Substitutions in a minibinder against a Legionella RES domain-containing protein

Target sequence: MSIWFRGAQNQQAEVVFSGDGGLYVAGRWNNKGTKAIYCSQSISLCTLEWLSHNGLSVSGFSYYKFSIEIPDELIIKYIIDDLPKEWKNTPSPNSNRDFAAKNFYNPKEYLAMSIPSVMVPEEFNLVINPLHAAFEQAKKTIRILGLFITPNR

Starting binder, 85 residues: MTKEELKDKIAKLLKEKFGITDAYLYYDFDGEATFLNVEIKDPDAKELAKEMAEEFRKELDPEDVEAIFPYTDKKGYADVFIAIR

Predicted structure:
């Protein structure tokens, strides 16, 4: 059992962990039309990922911190050598989405995959497939950890 | 268009086209995507959210916006999500 973290402006865990955004927009590891829930191995990595999307706006923003517990046996772990050569590229390459579809989503053996962070490759992000049967049990472990507020200076 | 300009434009559209002044407007993220959420507390909000999504599609430049879709939850809230490019 490992604990993973996600931040959102929305307070409702059902919305935050729906993965519904992936139905409409591709991510680094999901094709458009595939539900995906992105988490990080630590609150600090989660915050770094959040700040990278907002830029350095350090005042007047906040987000709710969430945790979810995932059984380790249901996580397929990828290391850099497993990934497409261009995996770190920006904008994210189709080869990442094809890799995830072929190796993670289509077999549907695992609830989640852990992948090196582009921002901190020594650390891991997690992508959860909410359509995996084990997600119903994992959902029960979701906790709201409180509000993160940037310093207001 | 900046995030602030989009937020202001949506607030103006809500007021002028729908008479709504109390929606919550905030940015959120999912993977690499950034969403402006337009959150409305209203028991009949599902139909209104669909109408708002259609009006936003008419008024917003597709070069600025990847997708616009309504989302409703169990507790009498309706959301319209605007994914920005």
């Amino acid at each position: 059992m490992s604990i993973w973290f996600r931040g959102a402006q929305n307070q409702q865990a059902e919305v935050v962990f729906s993965g519904d955004g992936g139905l409409y927009v591709a991510g680094r590891w999901n094709n458009k039309g595939t539900k995906a829930i992105y988490c990080s191995q630590s609150i600090s990595l989660c915050t770094l990922e959040w700040l990278s999307h907002n830029g350095l706006s350090v005042s007047g923003f906040s987000y709710y911190k969430f945790s979810i517990e995932i059984p380790d046996e249901l996580i397929i772990k990828y290391i850099i050598d497993d990934l497409p050569k261009e995996w770190k590229n920006t904008p994210s390459p189709n080869s990442n989405r094809d890799f995830a579809a072929k190796n993670f989503y289509n077999p549907k053996e695992y609830l989640a995959m852990s992948i090196p962070s582009v921002m901190v490759p020594e650390e891991f992000n997690l992508v959860i497939n909410p359509l995996h049967a084990a997600f119903e049990q994992a959902k029960k472990t979701i906790r709201i950890l409180g509000l993160f507020i940037t310093p207001n200076r | 268009m900046t995030k602030e300009e989009l937020k202001d434009k949506i607030a103006k559209l809500l007021k002028e086209k729908f008479g709504i002044t109390d929606a919550y407007l905030y940015y959120d993220f999912d993977g690499e995507a950034t969403f402006l959420n337009v959150e409305i507390k209203d028991p009949d909000a599902k139909e209104l959210a669909k109408e708002m999504a259609e009006e936003f599609r008419k008024e917003l430049d597709p070069e600025d916006v990847e997708a616009i879709f309504p989302y409703t939850d169990k507790k009498g809230y309706a959301d319209v999500f605007i994914a920005i490019r």

The site on the RES domain-containing protein combined a polar stretch (Gln9, Asn10, Gln12), nonpolar surface (Val15, Gly21, Tyr24, Val25), a helical patch (Trp50, His53, Asn54) and charged groups (Arg6, Glu14, Asp20, Arg28). The binder met it with four strands and their loops.

Each mutant was made from the best binder so far, called the template. All structures and outcomes here were computed, and none was measured in an experiment.

1. If Phe69→Leu were made, binding was predicted to be compromised. Phe69, on the binder's third strand, had rested against target Tyr24, and the mutant could not be placed reliably. Leucine is hydrophobic but lacks a flat ring, which may matter against a tyrosine. The starting design remained the template.

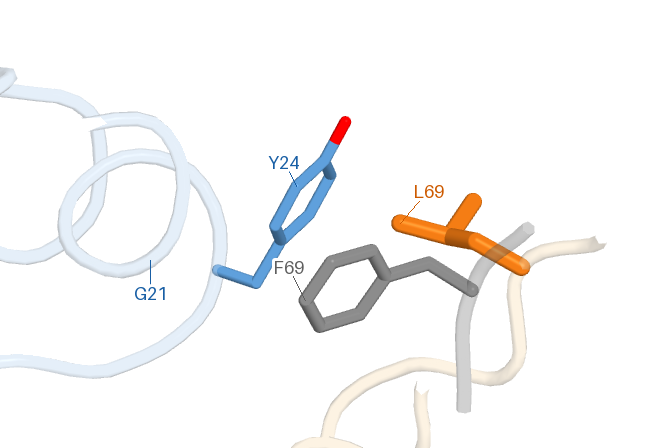
Phe69→Leu beside target Gly21 and Tyr24, with the old side chain gray, the new one orange and target residues blue. Here and below, any dashes link polar atoms that lie close in one sampled model; the text goes by what most predictions agree on, which may be fewer bonds.

2. The mutant with Glu39→Ser and Ala67→Leu performed worse than the template in the prediction. On the second strand, Glu39 had only grazed target Asn10 and Gln12, as Ala67 on the third had grazed target Tyr24 and Val25. No dependable complex emerged, and such faint contacts did not explain the loss.

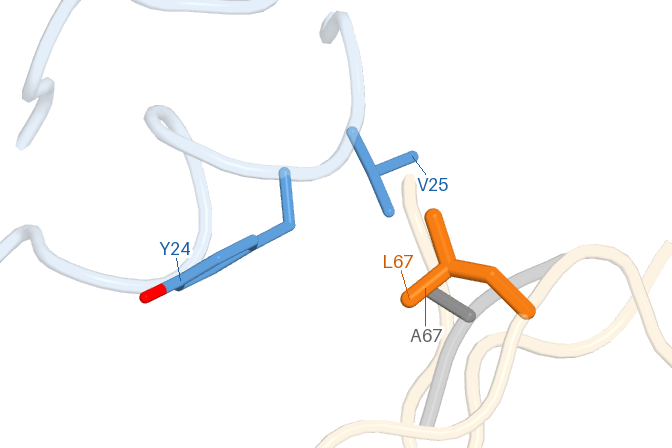
Ala67→Leu beside target Tyr24 and Val25.

3. Gly31→Ser with Asn37→Tyr was expected to make a looser binder. Loop residue Gly31 had lain at the edge of target Tyr38 and His53, and second-strand Asn37 just reached target Asn10. The mutant's position was uncertain. Serine may have restricted the loop, or tyrosine may have been too bulky.

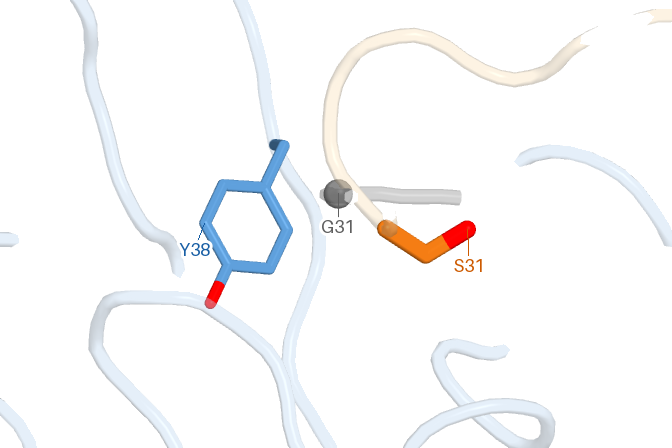
Gly31→Ser near target Tyr38, with the mutant laid onto the template's pose.

4. With Phe29→Ile and Phe69→Tyr, predicted binding was essentially untouched. On the first strand, Ile29 kept the packing against target Trp50 and His53 but no longer reached Asn54. Tyr69 lay against target Tyr24 as phenylalanine had, consistent with a preference for a ring there. Neither substitution was carried forward.

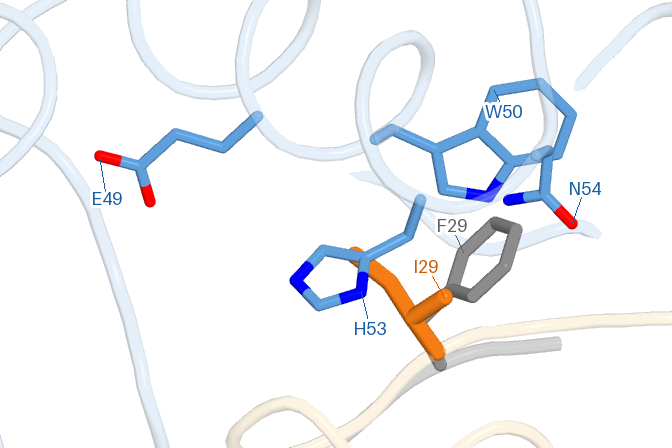
Phe29→Ile beside target Glu49, Trp50, His53 and Asn54.

5. The mutant with Glu32→Asp and Ala83→Met performed far worse in the model and had no well-defined placement. Loop residue Glu32 had formed a salt bridge with target Arg28 and a hydrogen bond with target Ser92. Aspartate keeps the charge but may have lacked the reach. Alternatively, methionine may have crowded target Val25, which fourth-strand Ala83 had only brushed.

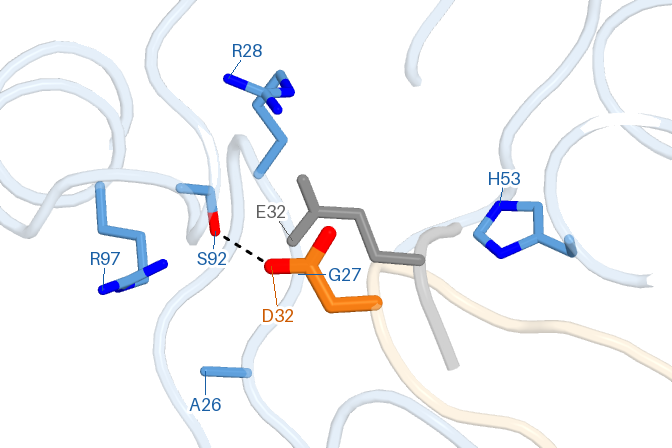
Glu32→Asp near target Arg28, His53 and Ser92.

6. Ala67→Leu with Lys74→Ala gave a binder predicted to be looser. Alanine removed the long loop side chain that had lain against target Glu14, while leucine added bulk near target Tyr24 and Val25. Neither mutant containing Leu67 could be positioned with confidence, hinting at limited room, although leucine was never tried alone.

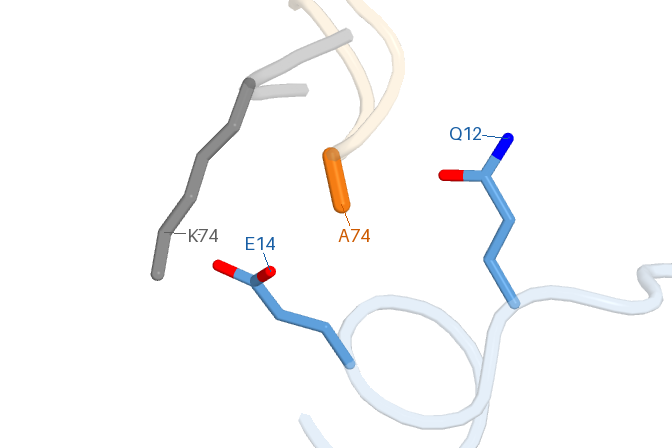
Lys74→Ala near target Gln12 and Glu14, with the mutant laid onto the template's pose.

7. If Asp28→Thr and Glu32→Tyr were made, binding was expected to suffer. First-strand Asp28 had hydrogen-bonded to the target backbone at Gln9 and Asn10, and Glu32 had paired with target Arg28. Both carboxylates went at once and no trustworthy arrangement was found, so either change could have been responsible.

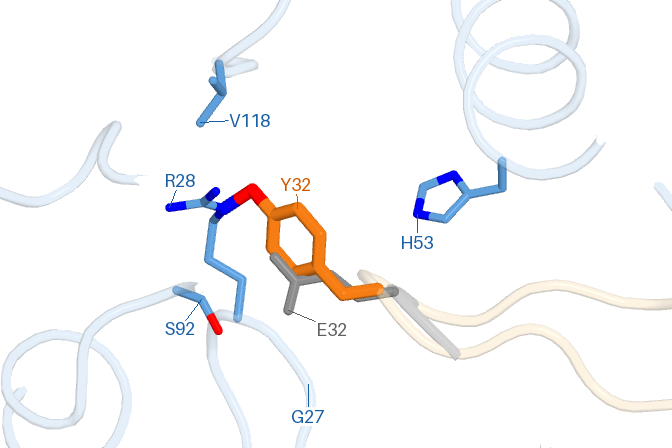
Glu32→Tyr near target Arg28, His53 and Ser92.

8. The mutant with Tyr71→Arg and Asp73→Glu was computed to perform on par with the template. Third-strand Tyr71 had covered target Val15 and Asp20, whereas arginine formed a salt bridge with that aspartate, perhaps an even trade. Binder loop position 73 made no lasting contact in either form. The template was unchanged.

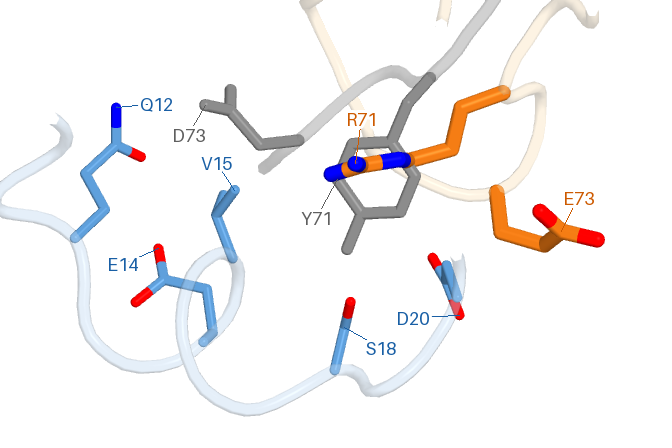
Tyr71→Arg and Asp73→Glu near target Glu14, Val15 and Asp20.

9. Asp79→Phe was predicted to make a tighter binder. On the fourth strand, aspartate had scarcely reached target Asn10, whereas phenylalanine settled against target Val15, probably burying nonpolar surface. Elsewhere, binder Tyr24, Glu39 and Lys75 gained hydrogen bonds, while binder Asp28 and Glu32 lost theirs to target Asn10 and Ser92, respectively. This mutant became the template.

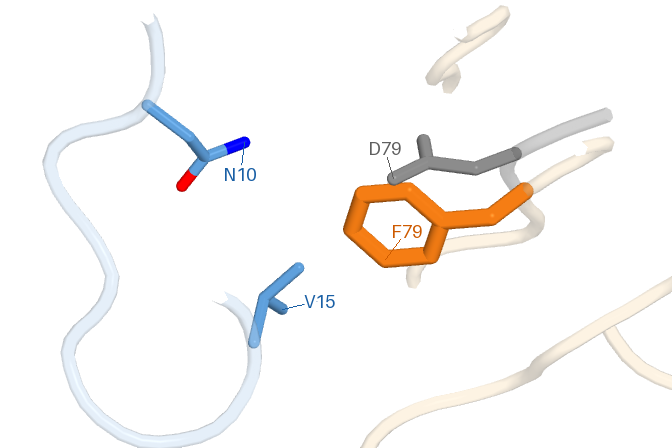
Asp79→Phe beside target Asn10 and Val15.

10. With Tyr27→Phe, modelled binding stayed about the same. This first-strand tyrosine had only skimmed target Gln9 and Trp50, and phenylalanine remained at the margin of Gln9, suggesting that the hydroxyl contributed little. The substitution was not retained.

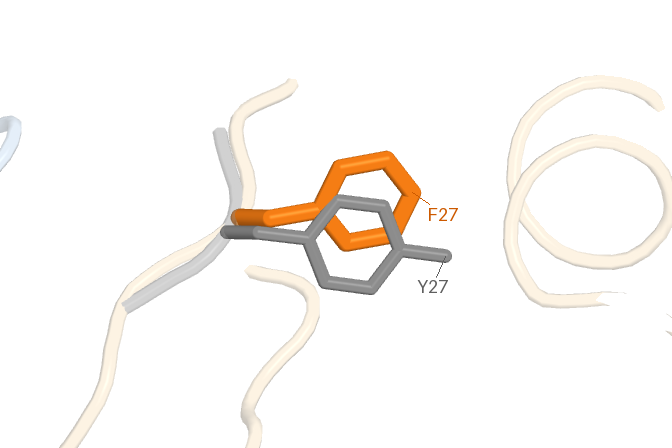
Tyr27→Phe, with no target residue close enough to be drawn.

11. The mutant with Phe35→Gly and Phe79→Ala performed far worse in the prediction, which gave no clear binding geometry. Second-strand Phe35 had covered target Gly21 and Val25, and Phe79 had covered target Val15. Removing both rings presumably stripped away hydrophobic packing, and glycine may also have destabilized the strand.

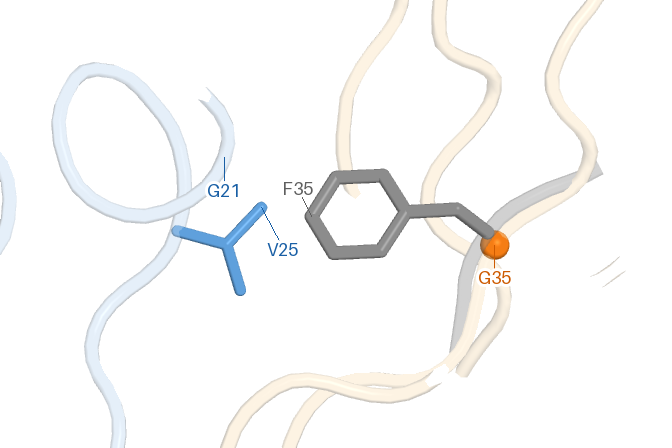
Phe35→Gly beside target Gly21 and Val25.

12. Glu32→Gly with Tyr71→Gln was expected to loosen binding. Where tyrosine had leaned on target Asp20, glutamine hydrogen-bonded to target Ser18 and Asp20 and touched Val15. Gly32, however, gave up the salt bridge to target Arg28 and the packing against Arg28 and His53, a loss that may have outweighed the new bonds.

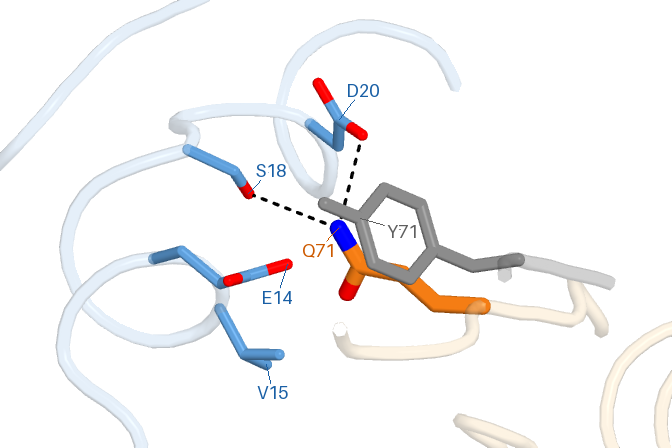
Tyr71→Gln beside target Glu14, Val15, Ser18 and Asp20.

13. If Tyr27→Gln and Ala33→Leu were made, binding was predicted to weaken. Gln27 stayed peripheral, while second-strand Leu33 made fuller contact with target Val25 than alanine had. Binder Lys75 lost its hydrogen bond to target Gln12, and binder Lys3 gained one to the backbone of target His53. These contacts did not clearly explain the decline.

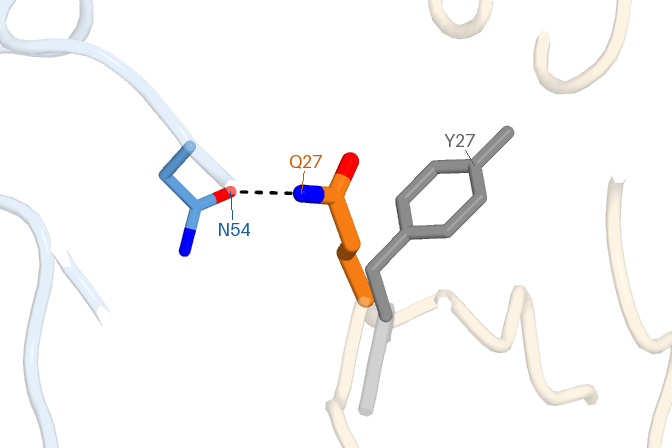
Tyr27→Gln near target Asn54.

14. The mutant with Phe29→Ile and Phe35→Glu was computed to perform far worse, and its placement was unresolved. Ile29 had been tolerated beside target Trp50 and His53 in mutant 4, though in a different background. Suspicion therefore fell on Glu35, which put a charge where a ring had covered nonpolar target Gly21 and Val25.

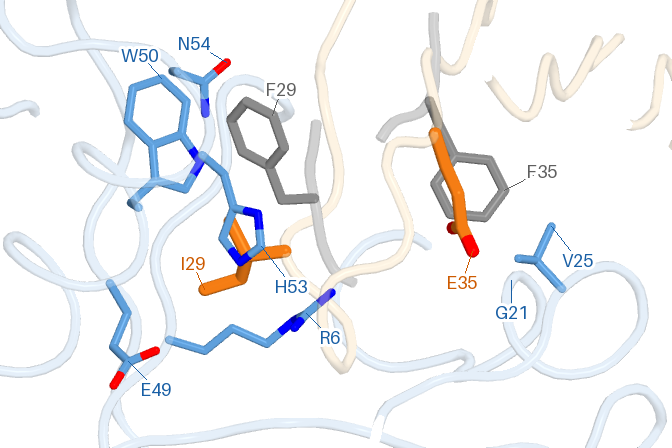
Phe29→Ile and Phe35→Glu with target Gly21, Val25, Trp50, His53 and Asn54.

15. Glu32→Gly with Tyr71→Phe made the binder looser in the model. The ring at binder position 71 shifted its contact from target Asp20 to Val15, and Gly32 again had no stable partner. The shared outcome with mutant 12 pointed to the lost pairing with target Arg28, without isolating it.

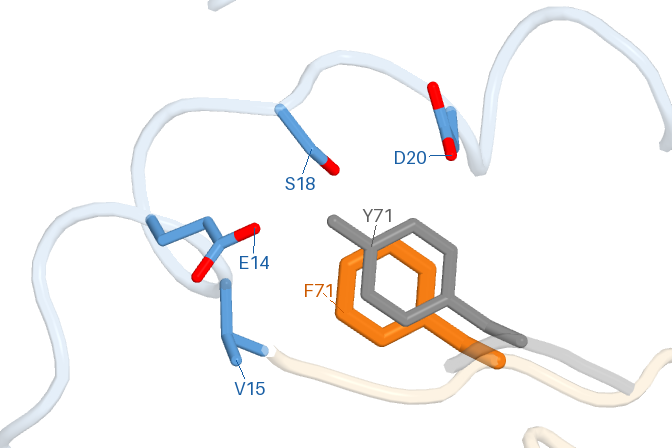
Tyr71→Phe beside target Glu14, Val15, Ser18 and Asp20.

16. With Glu32→Ser and Phe81→Val, predicted binding was compromised. Serine hydrogen-bonded to target Ser92 but could not replace the salt bridge to target Arg28. On the fourth strand, valine lost the light contact that Phe81 had made with target Val15. Either shortening could have contributed.

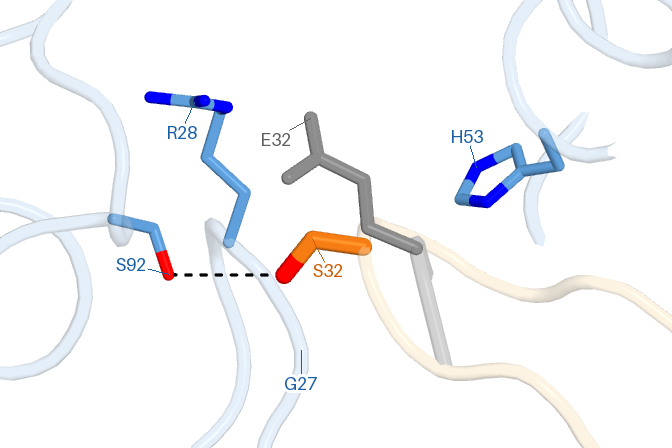
Glu32→Ser near target Arg28, His53 and Ser92.

17. The mutant with Asp28→Asn and Lys75→Ser performed far better than the template in the prediction. Asn28 stayed against target Ala8 and added hydrogen bonds to target Asn10 and the Gln9 backbone. Ser75 lost the lysine's bond to target Gln12, while binder Tyr71 and Phe81 gained packing against target Ser18 and Val15, respectively. An amide both donates and accepts hydrogen bonds, which plausibly suited the polar stretch, but neither substitution was tried alone. Both entered the template.

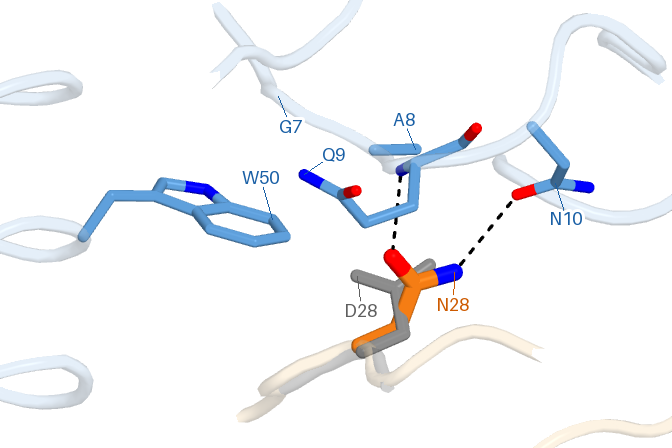
Asp28→Asn beside target Ala8, Gln9, Asn10 and Trp50.

18. Tyr27→Phe with Ile84→Val was expected to make a tighter binder. Position 27 still only brushed target Gln9 and Trp50, and fourth-strand position 84 had no persistent contact before or after. Elsewhere, hydrogen bonds appeared from the binder's Gly31 backbone, Glu32 and Glu39 to target His53, Ser92 and Asn10, respectively, while others disappeared. Direct contacts did not explain the gain, and Phe27 alone had been neutral on the previous template. Both substitutions were kept.

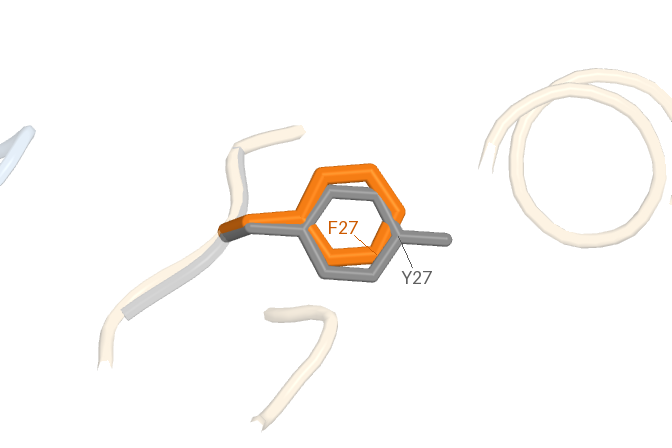
Tyr27→Phe, with no target residue within drawing distance.

19. If Phe69→Val were made, binding was predicted to be severely compromised. Phenylalanine had spanned target Asp20 and Tyr24, but valine reached only the tyrosine. Farther away, binder Tyr24 lost its packing against target Gln9 and Asn10, and binder Asn28 lost its bond to Asn10. As with leucine, a smaller aliphatic group seemed unable to replace the ring. The template stood.

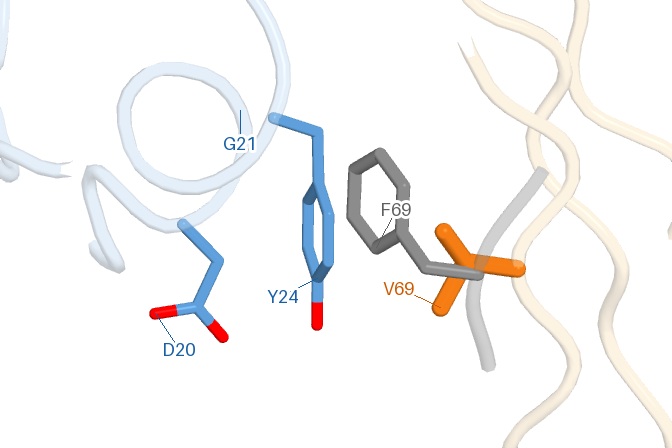
Phe69→Val beside target Asp20, Gly21 and Tyr24.

The best design was mutant 18, carrying Tyr27→Phe, Asp28→Asn, Lys75→Ser, Asp79→Phe and Ile84→Val. It was predicted to perform far better than the starting binder, and its interface was modelled with confidence.

Final binder: MTKEELKDKIAKLLKEKFGITDAYLYFNFDGEATFLNVEIKDPDAKELAKEMAEEFRKELDPEDVEAIFPYTDKSGYAFVFIAVR

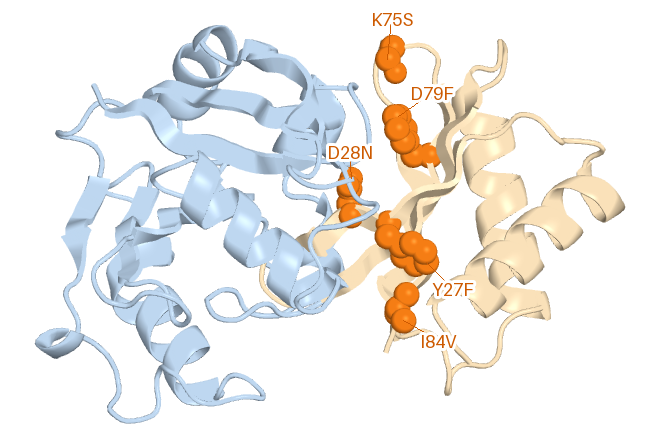
The final complex, with the target pale blue, the binder pale orange and side chains that differ from the start as orange spheres.

Overall, the predictions favored aromatic side chains over the target's nonpolar surface: binder Phe35 on target Gly21 and Val25, phenylalanine or possibly tyrosine at 69 on target Tyr24, and binder Tyr71, Phe79 and Phe81 around target Val15. Binder position 29 suited a hydrophobic residue against target Trp50 and His53. Along target Gln9 and Asn10, they favored hydrogen-bonding partners, supplied by binder Tyr24, Tyr26, Asn28 and Glu39. Acidic binder residues met the target's arginines, Asp30 at Arg6 and Glu32 at Arg28.

The predictions argued against leucine or valine at binder position 69. On the less direct evidence of paired substitutions, they also disfavored glycine or glutamate at 35, leucine at 67 and every tested replacement of Glu32.